Scientist: The target is an Ig-like domain-containing protein from Latimeria chalumnae: FSPEKIQGDTVFQQDSILTVKEKEDVKLHCNFTTADLSPYLFWYQQYPGDSLKYILRKNKNGIDDKATGFNRFDAQLERDNTIILKIESVEVKDAAVYYCALSRT

The starting design is an 80-residue minibinder: MSEIKLKQVPNVPDPLPLDASEEDKKEFEEEAKKIFEEAEKFKKENPDYDVDAYIEFVYDENNKPIALVIIVKIEKKEEQ

In silico complex, binder last:
């Protein structure tokens, strides 16, 4: 039992918290399951009490689109159906909630 | 040097662009209903957890809405 989009073969998934030192790099991982040969994957950012903001969209051919103001952000799609959001040289303003999403195409 | 905390929410279901076709909108609605039903089932079977499922707008850098997403949040309840 689980919602269709929950990954990791568990009925239950909790939010996770990562702690990094300022100026270090961080990688956020999102594992997904899809029958799509060329899925689009999205990352969003949300500050407390604020709306979800689009960061980027990626498929296996590269980053297809990235919002202005996210120059330190990049994404990498792995063969094991994992997308990684990479944040280079983390700043205090990067403290937020990050969401990943899968879209069929 | 400061320590910075980032929170990650697990995989969020399929976004719907606001300019999507009527067929895609219907598919999104059907997917949302299924997810809400599964979330309610999980909530009933796991009373120690807060489960919330809802639809939310995603915005671009100019605060313009561009898509809808289905959010499922699952957290263990805090005891009094």
């Amino acid at each position: 039992f689980s919602p269709e989009k929950i990954q990791g073969d568990t009925v239950f998934q909790q939010d996770s918290i990562l702690t990094v030192k300022e100026k270090e790099d961080v990688k956020l991982h999102c594992n997904f399951t899809t029958a799509d040969l060329s899925p689009y994957l999205f990352w969003y950012q949300q500050y407390p009490g604020d709306s979800l903001k689009y960061i980027l969209r990626k498929n296996k051919n590269g980053i297809d689109d990235k919002a202005t103001g996210f120059n330190r952000f990049d994404a990498q799609l792995e063969r094991d159906n994992t997308i990684i959001l990479k944040i280079e040289s983390v700043e205090v303003k990067d403290a937020a909630v990050y969401y990943c999403a899968l879209s069929r195409t | 040097m400061s320590e910075i905390k980032l929170k990650q929410v697990p995989n969020v279901p399929d976004p719907l662009p606001l300019d999507a076709s009527e067929e895609d909108k219907k598919e999104f609605e059907e997917e949302a209903k299924k997810i809400f039903e599964e979330a309610e089932k999980f909530k009933k079977e796991n009373p120690d957890y807060d489960v919330d499922a809802y639809i939310e707008f995603v915005y671009d850098e100019n605060n313009k809405p561009i898509a809808l997403v289905i959010i499922v949040k699952i957290e263990k309840k805090e005891e009094q």

Where do they meet?

Colleague: The binder's first strand pairs with target backbone around S16 to V20 and A96 to Y98. Its third strand meets target Y44, L52 and Y54, and its helix reaches target F12. All structures and binding outcomes here are computed predictions, not measurements.

Scientist: Binder I4 pairs with target V20 and rests against E22, V90, E91, V92 and A95, while binder K34 has no steady contact. Predict the consequence of I4->L with K34->N.

Colleague: Probably weaker engagement, so the start remains the running best. No reliable pose emerges. Leucine may fit that pocket less well than beta-branched isoleucine, but either substitution could be responsible.

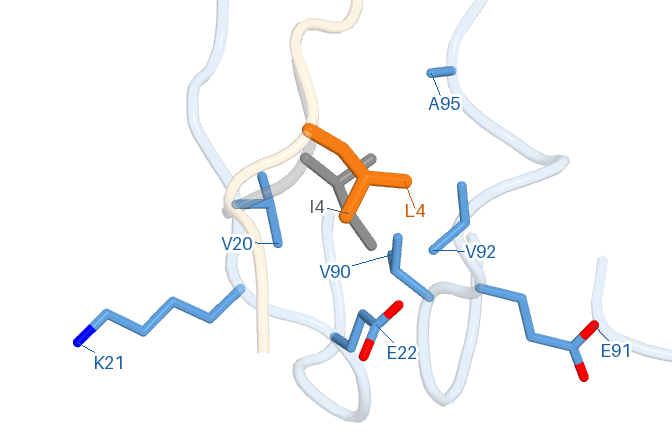
I4->L near target V20, E22 and V92, with the old side chain gray, the new one orange and target residues blue. Here and below, any dashes link polar atoms that lie close in one sampled model; the text counts only contacts that most of the models share.

Scientist: Binder Q8 pairs with target S16, hydrogen bonds to the H29 backbone and touches W43. How would you describe the impact of Q8->A?

Colleague: Negligible, most likely, and it isn't kept. Alanine retains the S16 pairing and trades H29 and W43 for L28, suggesting that glutamine's hydrogen bond is dispensable.

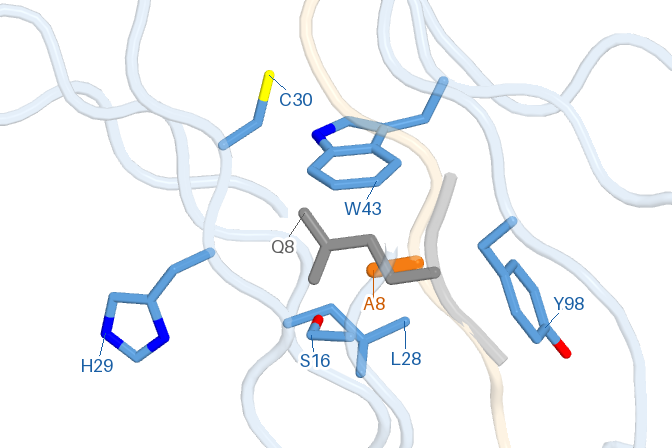
Q8->A among target S16, L28, H29 and W43.

Scientist: Binder V58, in the third strand, sits against target Y44, L52 and Y54. Would the V58->W mutant bind better or worse than the running best?

Colleague: Far worse, by prediction, with no dependable pose. Valine's niche probably lacks room for an indole ring.

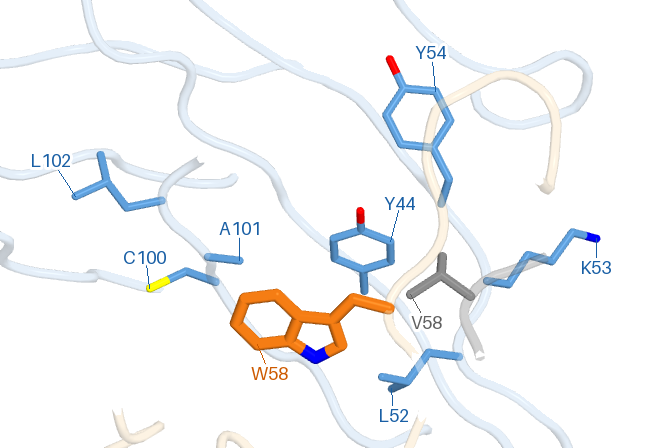
V58->W beside target Y44, L52 and Y54.

Scientist: Neither binder E38, in the helix, nor V72, in the fourth strand, steadily touches the target. How's binding affected by E38->M with V72->I?

Colleague: It isn't, really, in the prediction, so neither is kept. The new side chains find no steady contact either, which may be why the added hydrophobicity brings nothing.

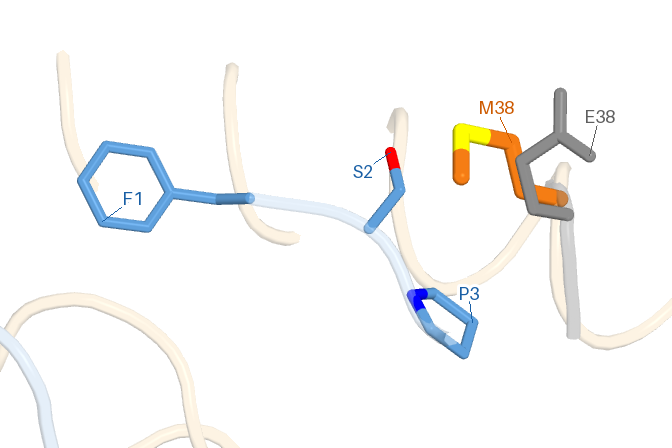
E38->M with target F1, S2 and P3.

Scientist: Binder Y59 lies against target S51 and K53 and pairs through its backbone with L52 and Y54. What does Y59->R do to engagement?

Colleague: Probably strengthens it, and this becomes the running best. Arginine keeps the pairing, leaves K53 and hydrogen bonds to S51. Binder F57 also gains a backbone bond to target L52, so both the polar contact and fuller strand pairing may help.

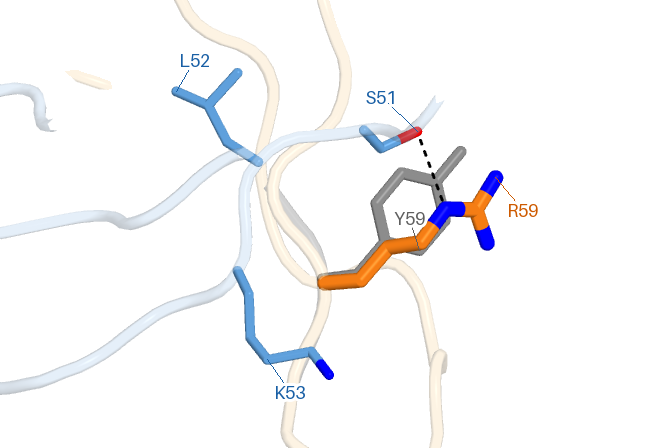
Y59->R beside target S51, L52 and K53.

Scientist: Binder Q8 still contacts target S16, H29 and W43. What's the impact of Q8->Y?

Colleague: Strongly negative, most likely. Tyrosine keeps the S16 and H29 bonds and reaches Y98, but leaves W43, while binder P10 and Y49 lose target Q14. The large ring may displace its surroundings, at a cost that its new contacts don't repay.

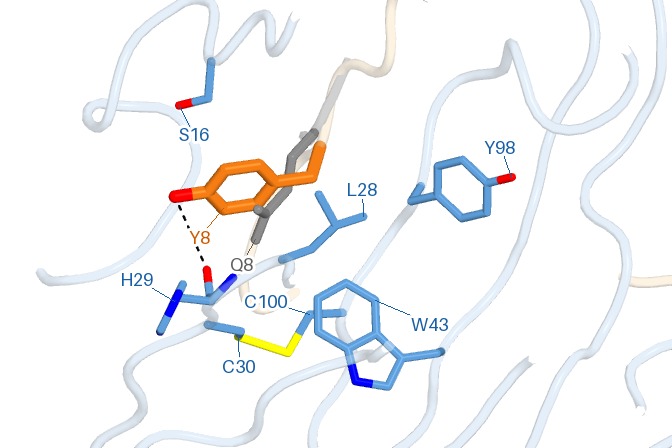
Q8->Y among target S16, H29, W43 and Y98.

Scientist: Binder K34, on the helix, has no steady partner. Would K34->E bind better or worse?

Colleague: Worse than the running best, as modelled. Glutamate finds no partner either, and binder E38 loses target F12. Direct contacts don't explain it, though a negative charge may be unwelcome near target D9.

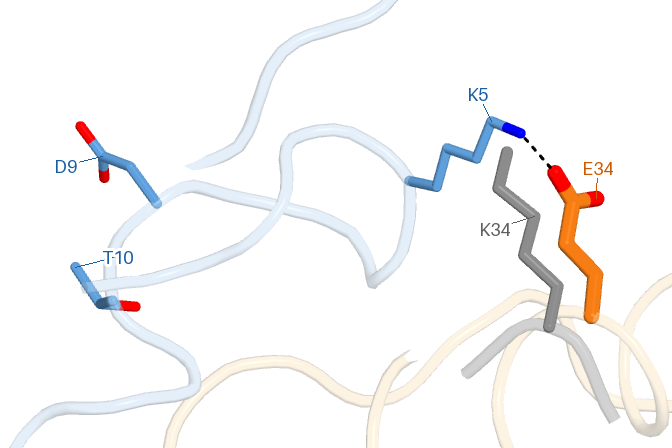
K34->E with target K5, D9 and T10.

Scientist: Binder L6, in the first strand, pairs with target L18 and leans on Y98. How's binding affected by L6->Y?

Colleague: Very negatively, the prediction says, and no convincing pose remains. A rigid ring with a polar tip is probably too much for this hydrophobic space between target strands.

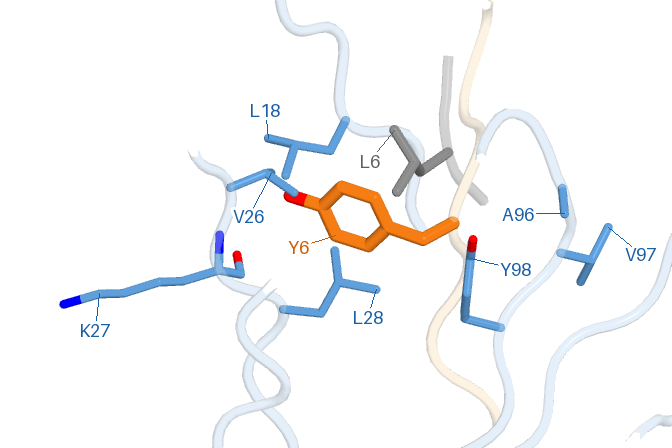
L6->Y laid onto the earlier design's pose, near target L18, V26, L28 and Y98.

Scientist: Binder K5 only grazes target L18, T19, A95 and A96, and binder F57 has a backbone bond to L52. Predict the consequence of K5->F with F57->Y.

Colleague: Probably much weaker engagement, without a trustworthy pose. Both lie in strands that pair with the target, and disturbing either could matter, but their effects can't be separated.

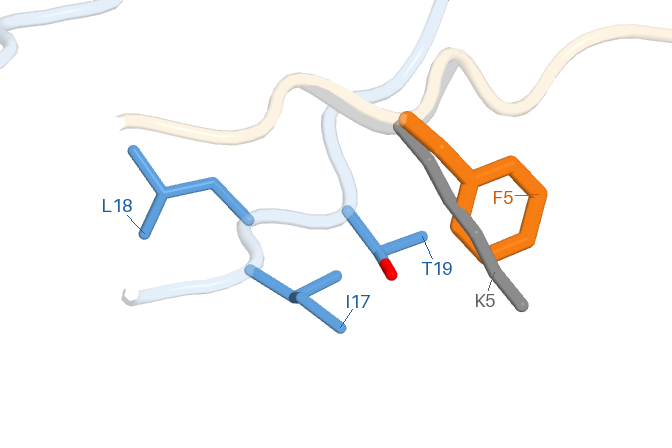
K5->F beside target I17, L18 and T19.

Scientist: How would you describe the impact of Q8->D, at the binder position touching target S16, H29 and W43?

Colleague: Severely negative, most likely, and the pose becomes uncertain. Aspartate is a poor strand former, and burying its charge near W43 would probably be costly.

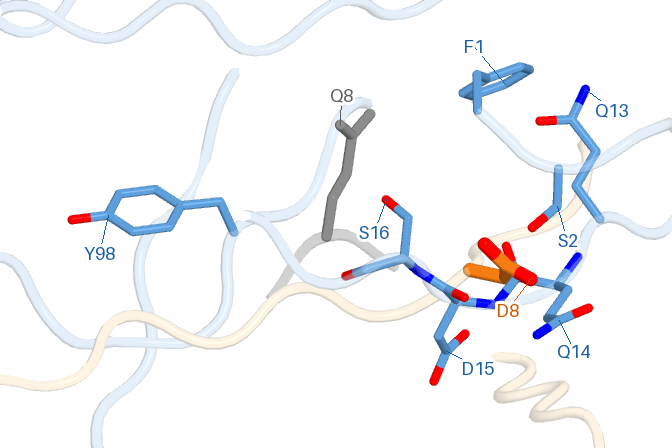
Q8->D laid onto the earlier design's pose, near target Q14, D15, S16 and Y98.

Scientist: Binder F42, on the helix, touches target K5, Q7 and F12. Would F42->Y bind better or worse?

Colleague: Better, by prediction, making it the running best. Tyrosine keeps only F12, but binder A39 joins it there, and binder E38 and Y49 gain hydrogen bonds to target T10 and Q14. The benefit may come from the helix settling differently, since the hydroxyl shows no bond of its own.

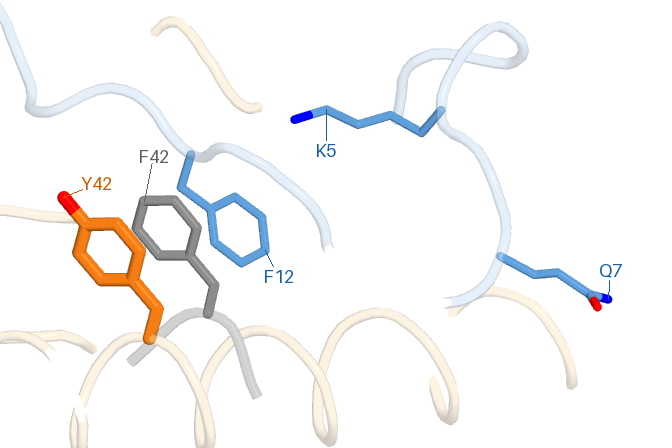
F42->Y with target K5, Q7 and F12.

Scientist: Binder P15, in the second strand, touches target F42 and S103. Binder R59 hydrogen bonds to target S51 and pairs with L52 and Y54. How's binding affected by P15->V with R59->Y?

Colleague: Positively, in the prediction, and both carry forward. Valine touches S103, tyrosine returns to S51 and K53, and binder N63 regains its hydrogen bond to K53. Valine suits a strand better than proline does, which could help. Arginine wins the earlier comparison at 59, but the background now differs, so neither substitution can take the credit alone.

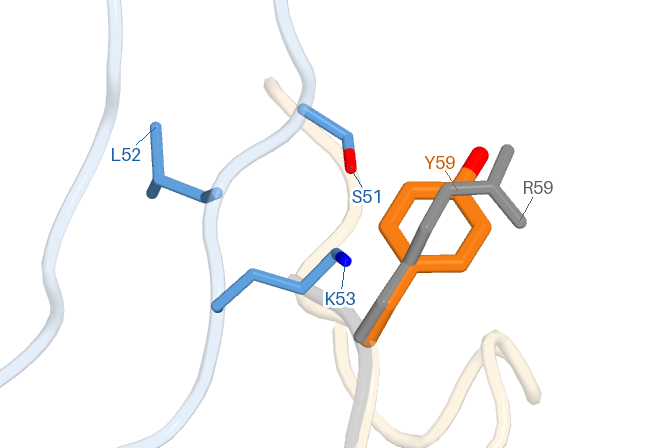
R59->Y beside target S51, L52 and K53.

Scientist: Binder Q8 retains its contacts with target S16, H29 and W43. What does Q8->V do to engagement?

Colleague: Probably strengthens it, giving a new running best. Valine keeps the S16 pairing and nestles against both L28 and W43, while binder L6 gains target V26. A compact hydrophobic pocket would explain the series: alanine underfills it, glutamine is tolerated, tyrosine crowds it and aspartate brings an unwanted charge.

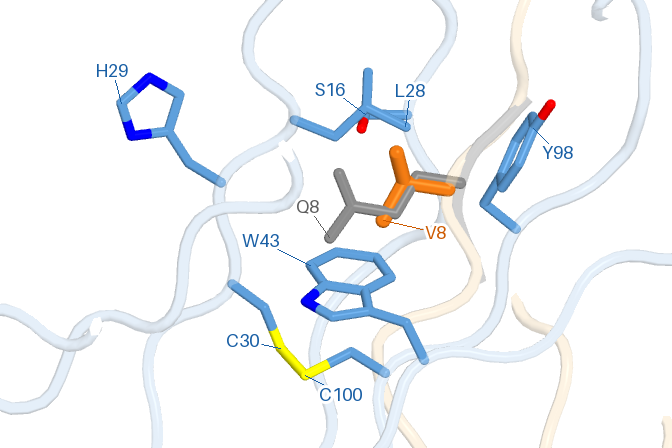
Q8->V among target S16, L28 and W43.

Scientist: Binder K41, on the helix, has no steady contact. Binder Y59 touches target S51 and K53 and pairs with L52 and Y54. What's the impact of K41->D with Y59->Q?

Colleague: Strongly negative, most likely, so neither stays. Glutamine keeps tyrosine's partners and aspartate gains none, although binder L6 loses target V26. Those contacts hardly explain so large a drop. Aspartate might unsettle the helix, or glutamine might cover less surface.

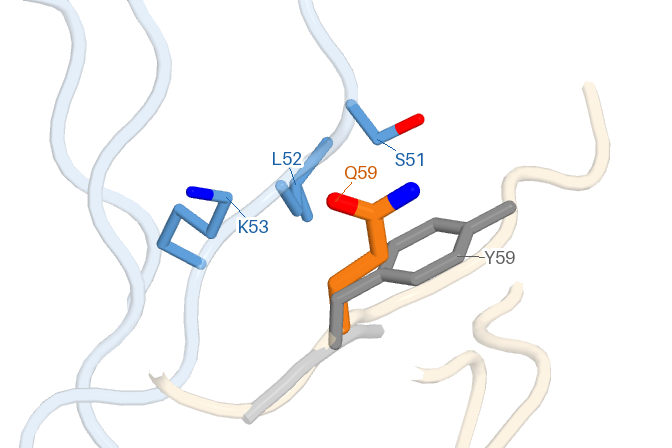
Y59->Q beside target S51, L52 and K53.

Scientist: Two binder loop residues: V12 touches target Y99, C100 and A101 and has a backbone bond to L102, while E61 touches A67 and hydrogen bonds to T68. Would V12->M with E61->K bind better or worse?

Colleague: Far worse than the running best, as modelled. Methionine reaches Y44 but loses C100 and the L102 bond, and binder V69 loses Y44. Lysine merely brushes T68. Each gives up a hydrogen bond, so either could contribute.

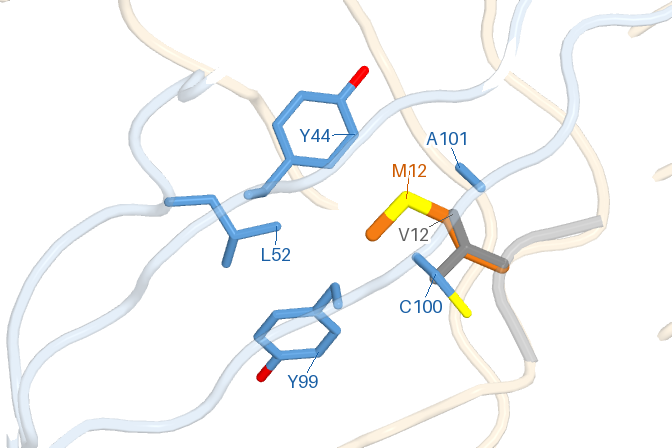
V12->M among target Y44, Y99, C100 and A101.

Scientist: Binder Y42 rests on target F12. How's binding affected by Y42->H?

Colleague: Hardly at all, by prediction, so tyrosine stays. Histidine holds the F12 contact, though binder Y49 loses its hydrogen bond to target Q14. A smaller polar ring seems to suffice.

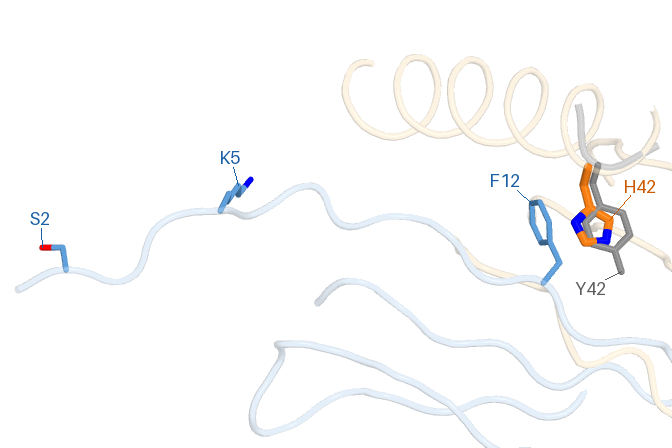
Y42->H with target S2, K5 and F12.

Scientist: Which design comes out best overall?

Colleague: The one carrying Q8->V, P15->V and F42->Y, with position 59 back at tyrosine. It is predicted to bind far better than the start, with a confident interface. Its sequence is: MSEIKLKVVPNVPDVLPLDASEEDKKEFEEEAKKIFEEAEKYKKENPDYDVDAYIEFVYDENNKPIALVIIVKIEKKEEQ

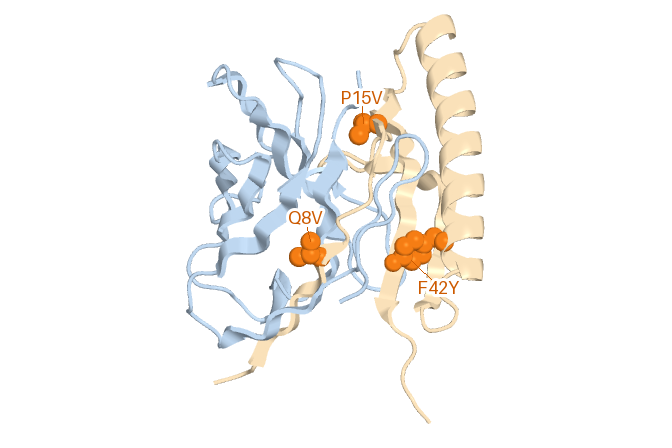
The final complex, with the target pale blue, the binder pale orange and side chains that differ from the start as orange spheres.

Scientist: So what does this target want from a binder?

Colleague: The predictions favor backbone pairing along the binder's first strand, supported by modestly sized hydrophobic side chains: I4 against target V90, V92 and A95, L6 against V26, L28 and Y98, and V8 against L28 and W43. Binder V12 continues the pairing at target L102, and V58 fits among Y44, L52 and Y54.

At binder 59, tyrosine and arginine both appear in improved mutants and preserve the backbone bonds. At 42, they favor a polar ring against target F12, either tyrosine or histidine. They also favor keeping binder K34, which forms a salt bridge with target D9 in the final design. The support for V15, and for retaining I4, V12 and E61, is less direct because it comes from paired substitutions.

The substitutions to avoid, by prediction, are large aromatics at binder 6, 8 and 58, and acidic residues at 8 and 34.